Editing a minibinder against a Nocardiaceae Fe/B12 periplasmic-binding domain-containing protein

The target is an Fe/B12 periplasmic-binding domain-containing protein from Nocardiaceae.

Target sequence: MSDRSRRHARSVVALATIPAMLALSACGDTSSDDASTIVRTTTNVAGAGVVGIERDTAGLCALPQPVDSVGQQGDTRLVVGSGRATTVPADPQRVVVLTMTALDASCAVGTWERVVGAPTAPLAPTAPPSGLLRPDYLGTGIAEIAGVGPEGSPDVDAIRALAPDVIIGGDALDPAVTAQLDGIAPTVLTRASSSWLERSTLAAAAMGRRDAATRATEQYRARAETVGREQNSRITEASLVRFGADGTQLLGDDSFAGQVLAQAGVRRPGPQLGETRALPQDDLSDAEGDLIYVMFDGQAGLERGTEVMDSDAWKDLGAATDSRVFSVDDTVWSGEGLVAAGAVLTDVSNTLNGYV

Starting binder sequence: MEPGKWKEIKLKGKKYEFLRFKQPNAEPGSFVDVEVKVFKPDDKDNPENALLSHKYSQKLNDKGKFIQPLRDIPEGAIALVKVKEPGVEVEL

The two are predicted to dock like this:
């Protein structure tokens, strides 16, 4: 007992009767949580039902795929992206990826066992504590790949020590850093302004697996169509709200999550069509929808989101009043990769037209 | 609900309103065939005047719960709801 002081807690009487009985009051189980079959462990964030906590990642990554034959010149291939033409091994054996999109692509095309270095990335703030270098939605084998620094800030010395035969990064890197990487191994840069699918495909091409990426993309689109048909996606307007340190965003048609929802035929509220935009703190009305997906950019996003969702203004939203708010994993819903997109579709299939 | 029979539900007239469906003993992966029509209070006898008309099959998960969203419903509006399968409940 900390606070001894005034204890008169002594009221020793109080100790004998209350604590144990209150402790058994089943604080871990609420009846409203059985309304969501996808949340067996039943975690709730400020009234939002949490989904995607324990994903089945067994066998998630593709089996090894044939190397591309097109463009091969002996044991090399020319890969063209972002104003660069790079000669890479035709079938790279030691890959360093500097983006989560490229890491995801390695899982999608069956080259992940050849990835010797990958970026570090923050875990979802709603995930159980762990020592992982990055989110584990790609599976534990990929989660344990050696870290080469955060995206945008690669550790050049760590990369050199890994002796890669190809490096795959983004074109937002400082040109001085790119020059250092070119001194280590052939370096392919994906174009930051291109779509997430284009970045995924170029990363796969750099690994000699463009054809496999094409097949994985077709499988994604077919699955999105199936999810949409089975869940009647066309009747539902799904709101996308992302909380962060610097404010709250309504994710538009330009966002990764918005594009995956569109692929499944899920509608969006009118204020969320077009570009991602800020949600004013003093007017939450544009967050309305038939349901609301909320996500948290880091711990600060979770803190802001909890404060907003505890407010009277949030609780007066129709979706909040009717228990139609779902908390999703930001690392997945902002993941910008084919495997992340598949995980989004799984979350949608478990939540769309459901209720908590 | 009675399978195949229309049920009338008075709506509250909210911008976002929901019909909530539940089939407690649903087999996982089964479908429920639903038809929903919404009318202004004086229009339910005029089938051509529906504000909203949906007919669909919904795939169920293990809990068998789903919703029909009803957006921009005028005050006093009436929903007519029909499901094909037995054991389905609906509430506002």
């Amino acid at each position: 007992m900390s606070d001894r002081s005034r204890r008169h807690a002594r009221s020793v009487v109080a100790l004998a009767t209350i604590p144990a009985m209150l402790a058994l009051s089943a604080c871990g189980d609420t009846s409203s949580d059985d309304a969501s079959t996808i949340v067996r462990t039943t975690t709730n964030v400020a009234g939002a039902g949490v989904v995607g906590i324990e994903r089945d990642t067994a066998g998630l990554c593709a089996l090894p795929q044939p190397v591309d034959s097109v463009g091969q010149q002996g044991d090399t291939r020319l890969v063209v992206g972002s104003g660069r033409a790079t000669t890479v091994p035709a079938d790279p054996q030691r890959v360093v990826v500097l983006t989560m999109t490229a890491l995801d692509a390695s899982c999608a095309v069956g080259t992940w066992e050849r990835v010797v270095g990958a970026p570090t990335a923050p875990l979802a703030p709603t995930a159980p504590p762990s020592g992982l270098l990055r989110p584990d939605y790609l599976g534990t084998g990929i989660a344990e790949i050696a870290g080469v620094g955060p995206e945008g800030s690669p550790d050049v010395d760590a990369i050199r020590a890994l002796a890669p035969d190809v490096i795959i990064g983004g074109d937002a890197l400082d040109p001085a850093v790119t020059a250092q990487l070119d001194g280590i191994a052939p370096t392919v840069l994906t174009r930051a302004s291109s779509s997430w699918l284009e970045r995924s495909t170029l990363a796969a091409a750099a690994m000699g697996r463009r054809d496999a990426a094409t097949r994985a993309t077709e499988q994604y689109r077919a699955r999105a169509e199936t999810v949409g048909r089975e869940q009647n996606s066309r009747i539902t307007e799904a709101s996308l709200v992302r909380f962060g340190a610097d404010g709250t965003q309504l994710l538009g048609d330009d966002s990764f999550a918005g594009q995956v929802l569109a692929q499944a035929g899920v509608r969006r509220p009118g204020p969320q069509l077009g570009e991602t935009r800020a949600l004013p703190q003093d007017d939450l009305s544009d967050a309305e929808g038939d349901l609301i997906y909320v996500m948290f950019d880091g711990q600060a996003g979770l803190e802001r989101g909890t404060e907003v969702m505890d407010s009277d203004a949030w609780k007066d939203l129709g979706a909040a009043t009717d228990s139609r708010v779902f908390s999703v994993d930001d690392t997945v819903w902002s993941g910008e990769g084919l495997v992340a997109a598949g995980a989004v579709l799984t979350d949608v299939s478990n939540t769309l037209n459901g209720y908590v | 609900m009675e399978p195949g029979k229309w049920k009338e539900i008075k709506l509250k007239g909210k911008k976002y309103e929901f019909l909530r469906f539940k089939q407690p003993n649903a087999e996982p992966g089964s479908f429920v065939d639903v038809e929903v029509k919404v009318f202004k209070p004086d229009d339910k006898d005029n089938p051509e005047n529906a504000l909203l008309s949906h007919k669909y099959s919904q795939k169920l998960n293990d809990k068998g719960k789903f919703i029909q969203p009803l957006r921009d419903i005028p005050e006093g509006a009436i929903a007519l709801v029909k499901v094909k399968e037995p054991g389905v409940e609906v509430e506002l």

All structures and binding outcomes here are computed predictions, and none has been measured in an experiment.

The first candidate makes the binder edit G64Q, and predicted affinity rises. Neither glycine nor glutamine at this loop position keeps a steady hold on the target, so the contacts don't explain the gain. Replacing a flexible glycine may restrain the loop. G64Q is carried forward in the running best.

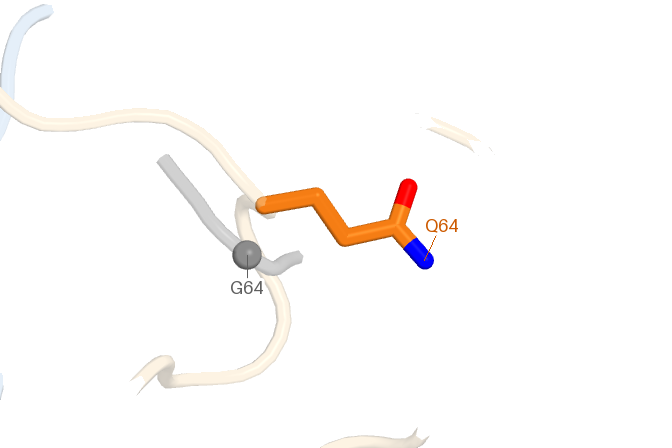
G64Q, with no target residue near enough to draw; close-ups show the old side chain in gray, the new one in orange and target residues in blue. Dashes in these pictures mark polar contacts in a single prediction; some don't hold up in repeat predictions, and the text doesn't count them.

Adding F21Y and Q68H makes the modelled interaction stronger. Binder position 21, in strand 2, has no lasting target contact with either ring. In strand 5, Q68 only grazes target I235, whereas histidine rests against it. Elsewhere, binder Y56 loses contact with that isoleucine, and binder S57 and Q58 lose hydrogen bonds to target N232. The new ring packing may outweigh these losses, but neither edit is tested alone. Both are kept.

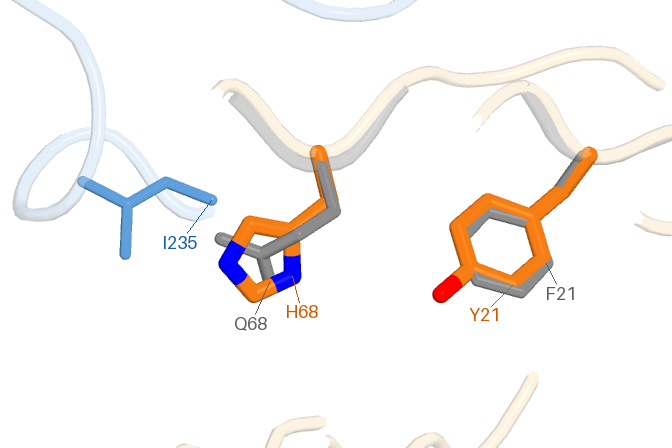
Q68H and F21Y with target I235, the old binder laid onto the new pose.

With F66E and R71I, both in strand 5, predicted affinity falls sharply, and the binder can no longer be placed reliably. Binder F66 only brushes the target in the running best, but R71 forms salt bridges with target E237 and D290 and a hydrogen bond to the backbone of target I235. An isoleucine side chain can do neither, a plausible cause, though a charge at position 66 could also disturb the binder. The pair is dropped.

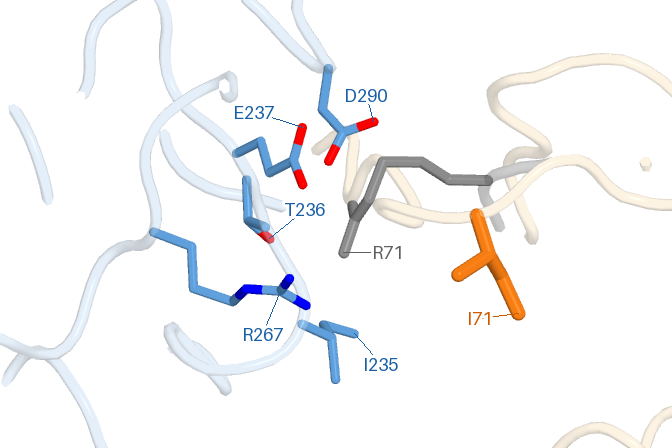
R71I laid onto the earlier pose, with target I235, T236, E237, R267 and D290.

The next candidate combines I67V and E85S and leaves predicted affinity about the same. In strand 5, valine keeps isoleucine's backbone hydrogen bond with target N353 and its packing against target N353 and Y355, as suits a similar branched, strand-favoring residue. Binder loop position 85 makes no steady contact either way. The running best is unchanged.

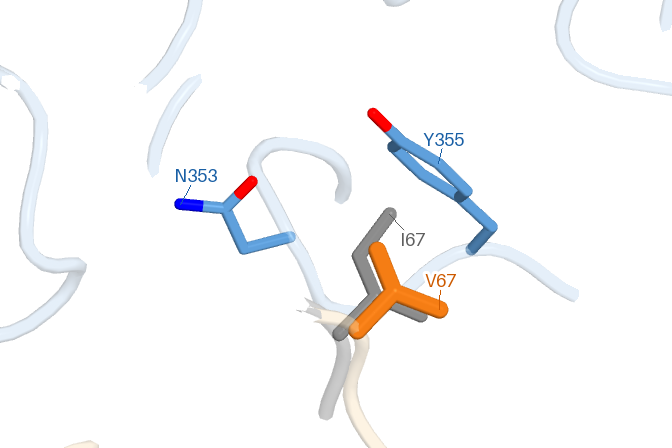
I67V beside target N353 and Y355.

Together, the loop edits A26D and P86G are predicted to be very harmful, leaving no trustworthy bound arrangement. Neither original residue engages the target consistently, so the contacts offer no explanation. An added charge, or trading rigid proline for glycine, might unsettle the binder's own structure. Neither is kept.

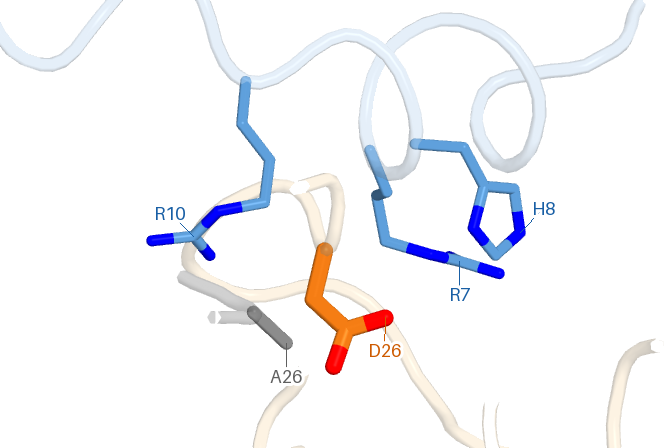
A26D laid onto the earlier pose, with target R7, H8 and R10.

Q58R, alone in strand 4, is expected to reduce affinity greatly. The original glutamine lies against target Q231 and hydrogen bonds to it, while with arginine the binder's placement becomes uncertain. A longer, positively charged side chain may fit poorly against this neutral, polar spot on the target helix. The running best retains glutamine.

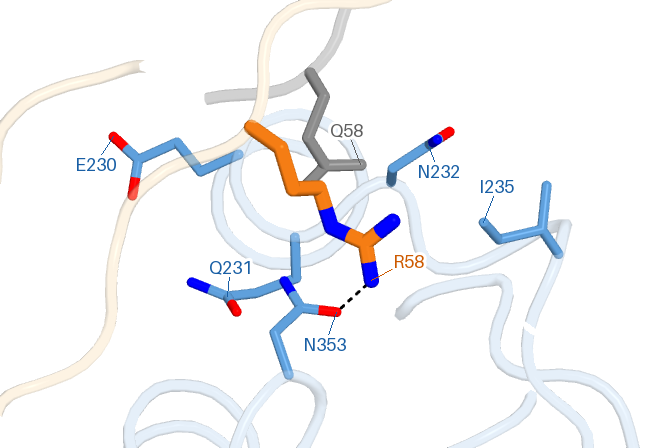
Q58R with target E230, Q231, N232, I235 and N353.

F31T and D33L, both in strand 3, make the modelled interaction weaker. The ring of binder F31 leans on target E230, a contact the smaller threonine loses, and position 33 has no steady partner before or after. The binder also shifts, and its N61 gives up packing and hydrogen bonding with target G354. Losing the ring may be responsible, but D33L cannot be excluded. Both are discarded.

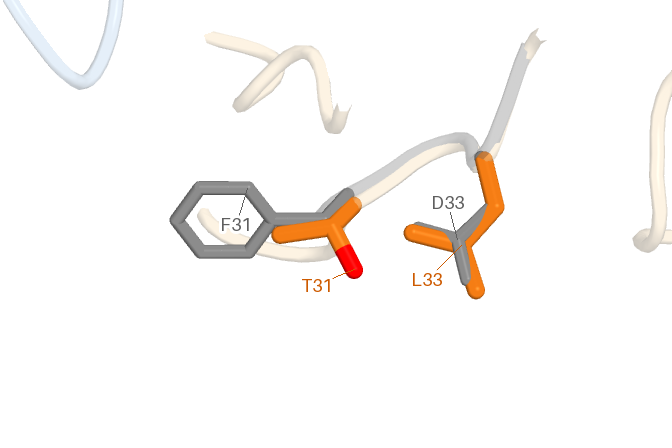
F31T and D33L, the old binder laid onto the new pose, with no target residue near enough to draw.

With Y16R in strand 2, predicted affinity increases. Tyrosine lies against target E288 and G289. Arginine keeps the G289 contact and forms salt bridges with target E237 and D290, the acids that binder R71 also engages, so a positive charge seems to suit this patch better than an aromatic ring. Binder S57 and Q58 also regain their hydrogen bonds to target N232, while binder N61 stops packing against target G354. Y16R joins the running best.

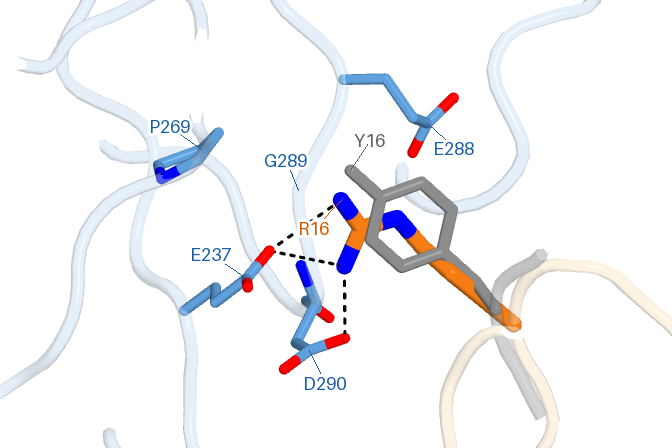
Y16R with target E237, P269, E288, G289 and D290.

Pairing F66W with P69K in strand 5 makes the modelled interaction much weaker. Position 66 only skims the target with either ring. Binder P69 nestles against target I235, T236 and D290; lysine gives up I235 but hydrogen bonds to target T236, N353 and the backbone of L352. Meanwhile, binder F31 comes off target E230, and binder S57 and Q58 lose hydrogen bonds to target N232 and Q231, respectively. Making room for lysine may cost more than its new bonds return, although the bulky tryptophan could contribute. Neither edit is carried forward.

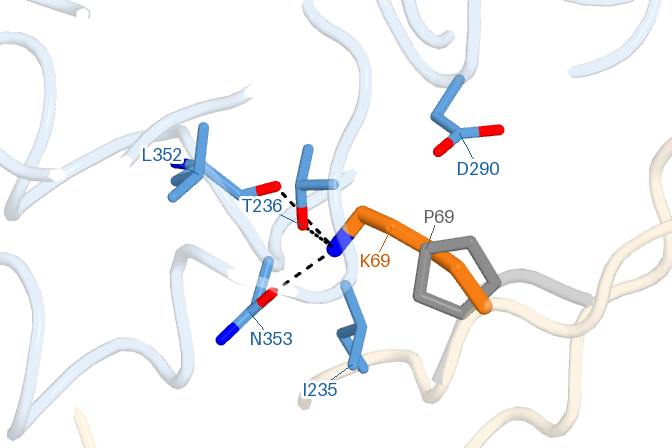
P69K with target I235, T236, D290, L352 and N353.

Q58H and K59N, neighbors in strand 4, are together expected to enhance affinity. Histidine gives up glutamine's hydrogen bonds to target Q231 and N232 but lies against both Q231 and N353. Asparagine keeps lysine's packing and backbone pairing with target E230, swaps the salt bridge for a hydrogen bond, and adds a bond from its backbone to target Q231. In the adjoining binder loop, N61 and K63 gain hydrogen bonds to the backbones of target S349 and N350. These compact side chains may let strand and loop settle more snugly, though the credit cannot be divided. Both enter the running best.

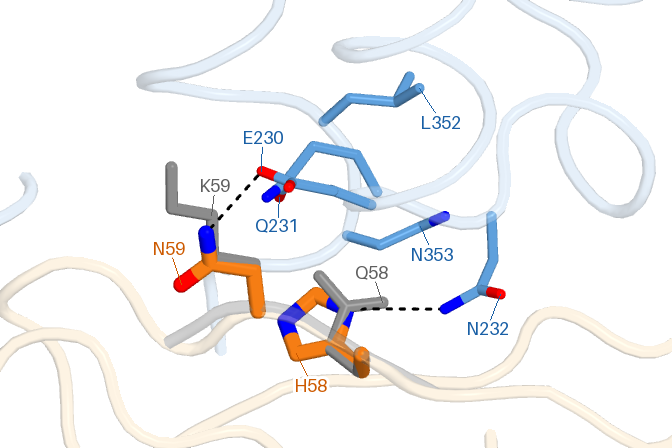
Q58H and K59N with target E230, Q231, N232, L352 and N353.

For the candidate with S57H and N61R, predicted affinity decreases. Position 57, in strand 4, makes only glancing contact near target R229 and E230 either way. In the loop, arginine preserves asparagine's bond to the backbone of target S349 and adds packing and further hydrogen bonding there. These contacts don't account for the decline, and the pair is set aside.

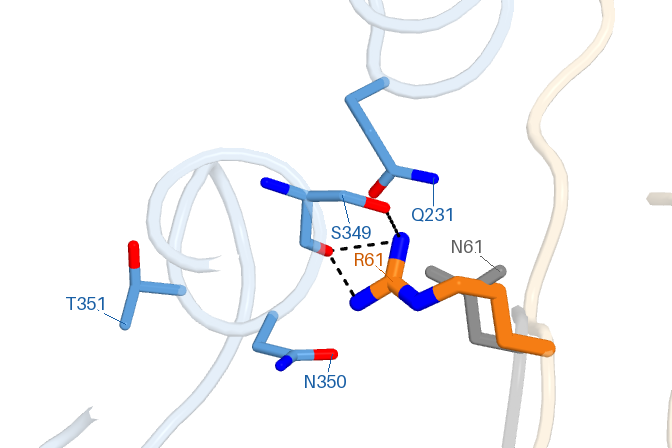
N61R with target Q231, S349, N350 and T351, the old binder laid onto the new pose.

Y56F, in strand 4, is predicted to be harmless but brings no gain. Both rings sit against target N232, which suggests that the ring supplies the contact and the hydroxyl adds little. The running best keeps tyrosine.

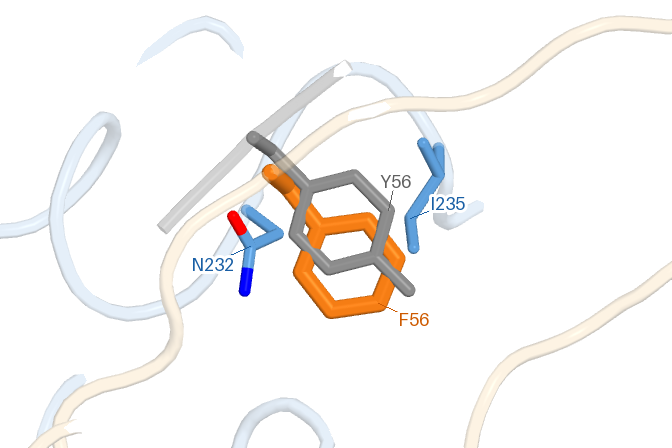
Y56F beside target N232 and I235.

After K65Y in strand 5, the modelled interaction is about as strong as before. Lysine hardly reaches target G354, whereas tyrosine lies along target G354 and Y355 and hydrogen bonds to the latter's backbone. Extra contact so near the end of the target chain may be worth little if that stretch is mobile. The edit is not adopted.

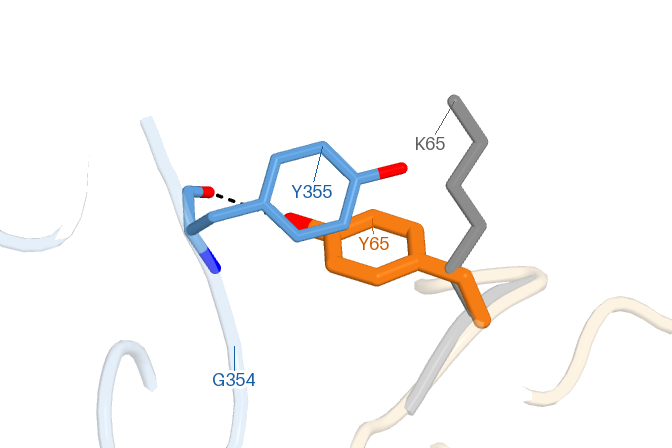
K65Y with target G354 and Y355, the old binder laid onto the new pose.

Combining the reversion H58Q with K63I makes predicted affinity fall. Glutamine recovers its hydrogen bond to target Q231 but lacks histidine's contact with target N353. In the loop, lysine bonds to the backbone of target N350 and rests on G354, while isoleucine, whose side chain cannot hydrogen bond, touches target I38 instead. Either loss could matter, and the running best keeps H58 and K63.

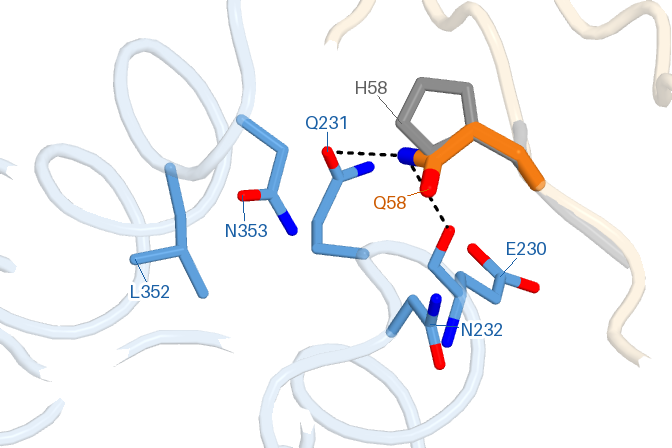
H58Q with target E230, Q231, N232, L352 and N353.

The single edit R20L, in strand 2, is predicted to be severely harmful. Arginine forms a salt bridge with target D322, and with the shorter, uncharged leucine no dependable complex emerges. Here the effect belongs to this one position, and the likely reason is that the charge pair anchors the binder. R20 stays.

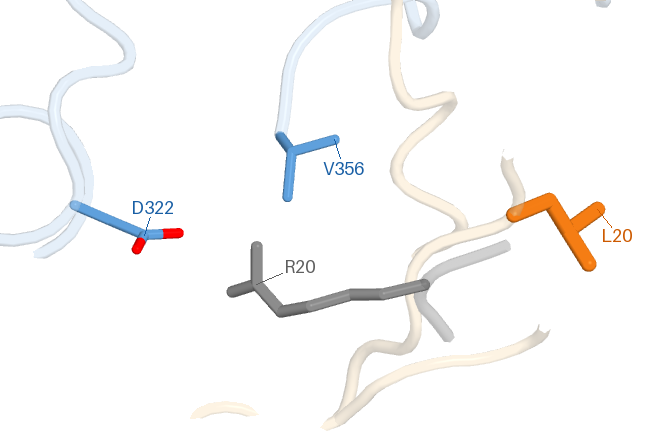
R20L laid onto the earlier pose, with target D322 and V356.

With the loop edit K63R, predicted affinity holds roughly steady. Arginine keeps the hydrogen bond to the backbone of target N350, adds bonds to target Q231 and the S349 backbone, and rests on N350 in place of G354. Either long, positive hydrogen bond donor appears to serve, so the running best is unchanged.

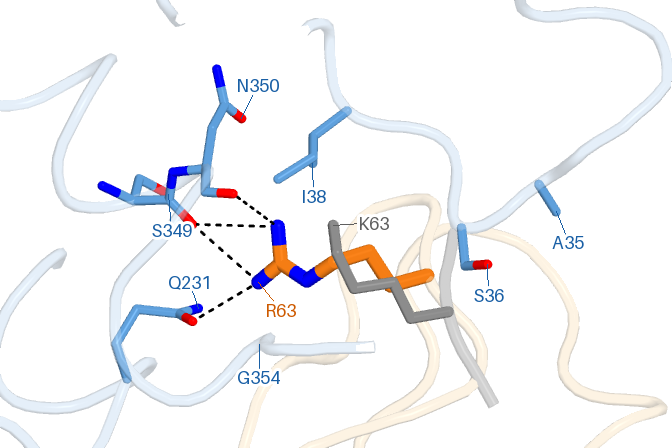
K63R with target A35, S36, I38, Q231, S349, N350 and G354.

The best design overall carries Y16R, F21Y, Q58H, K59N, G64Q and Q68H. Its modelled interaction is far stronger than the starting binder's, and its interface is predicted with confidence.

Final binder sequence: MEPGKWKEIKLKGKKREFLRYKQPNAEPGSFVDVEVKVFKPDDKDNPENALLSHKYSHNLNDKQKFIHPLRDIPEGAIALVKVKEPGVEVEL

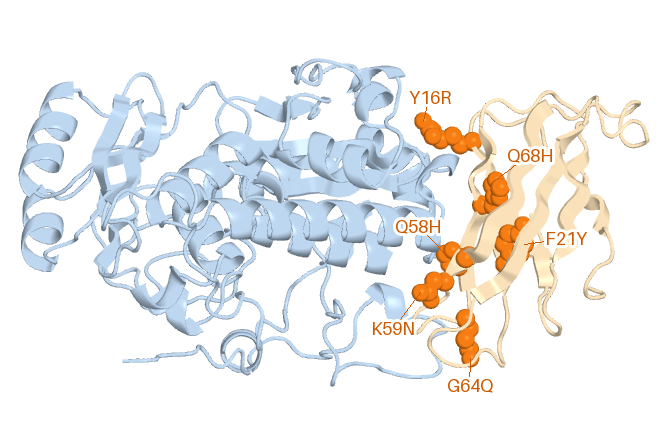
The whole final complex, with the target pale blue, the binder pale orange and side chains that differ from the start as orange spheres.

The predictions favor a binder that meets this target's acids with arginine: R20 against target D322, and R16 and R71 against target E237 and D290. Single edits support R16 and R20, while the case for R71 rests on its contacts and a paired edit. Nearby, they favor ring-shaped side chains for packing, with binder H54, H68 and P69 around target I235, and binder F18 against target D290 and R324.

Along the target helix, the favored binder has F31 on target E230, tyrosine or phenylalanine at position 56 on target N232, and the compact polar pair H58 and N59 at target Q231 and E230. Near the target's chain end, isoleucine or valine at binder position 67 pairs its backbone with target N353, and lysine or arginine at 63 bonds to the backbone of target N350.

The predictions argue against leucine at binder position 20 and arginine at 58, and against the pairs F66E with R71I, F66W with P69K, A26D with P86G, F31T with D33L, S57H with N61R, and H58Q with K63I. They also caution against judging an edit by its new contacts alone, since several candidates add hydrogen bonds with no rise in predicted affinity.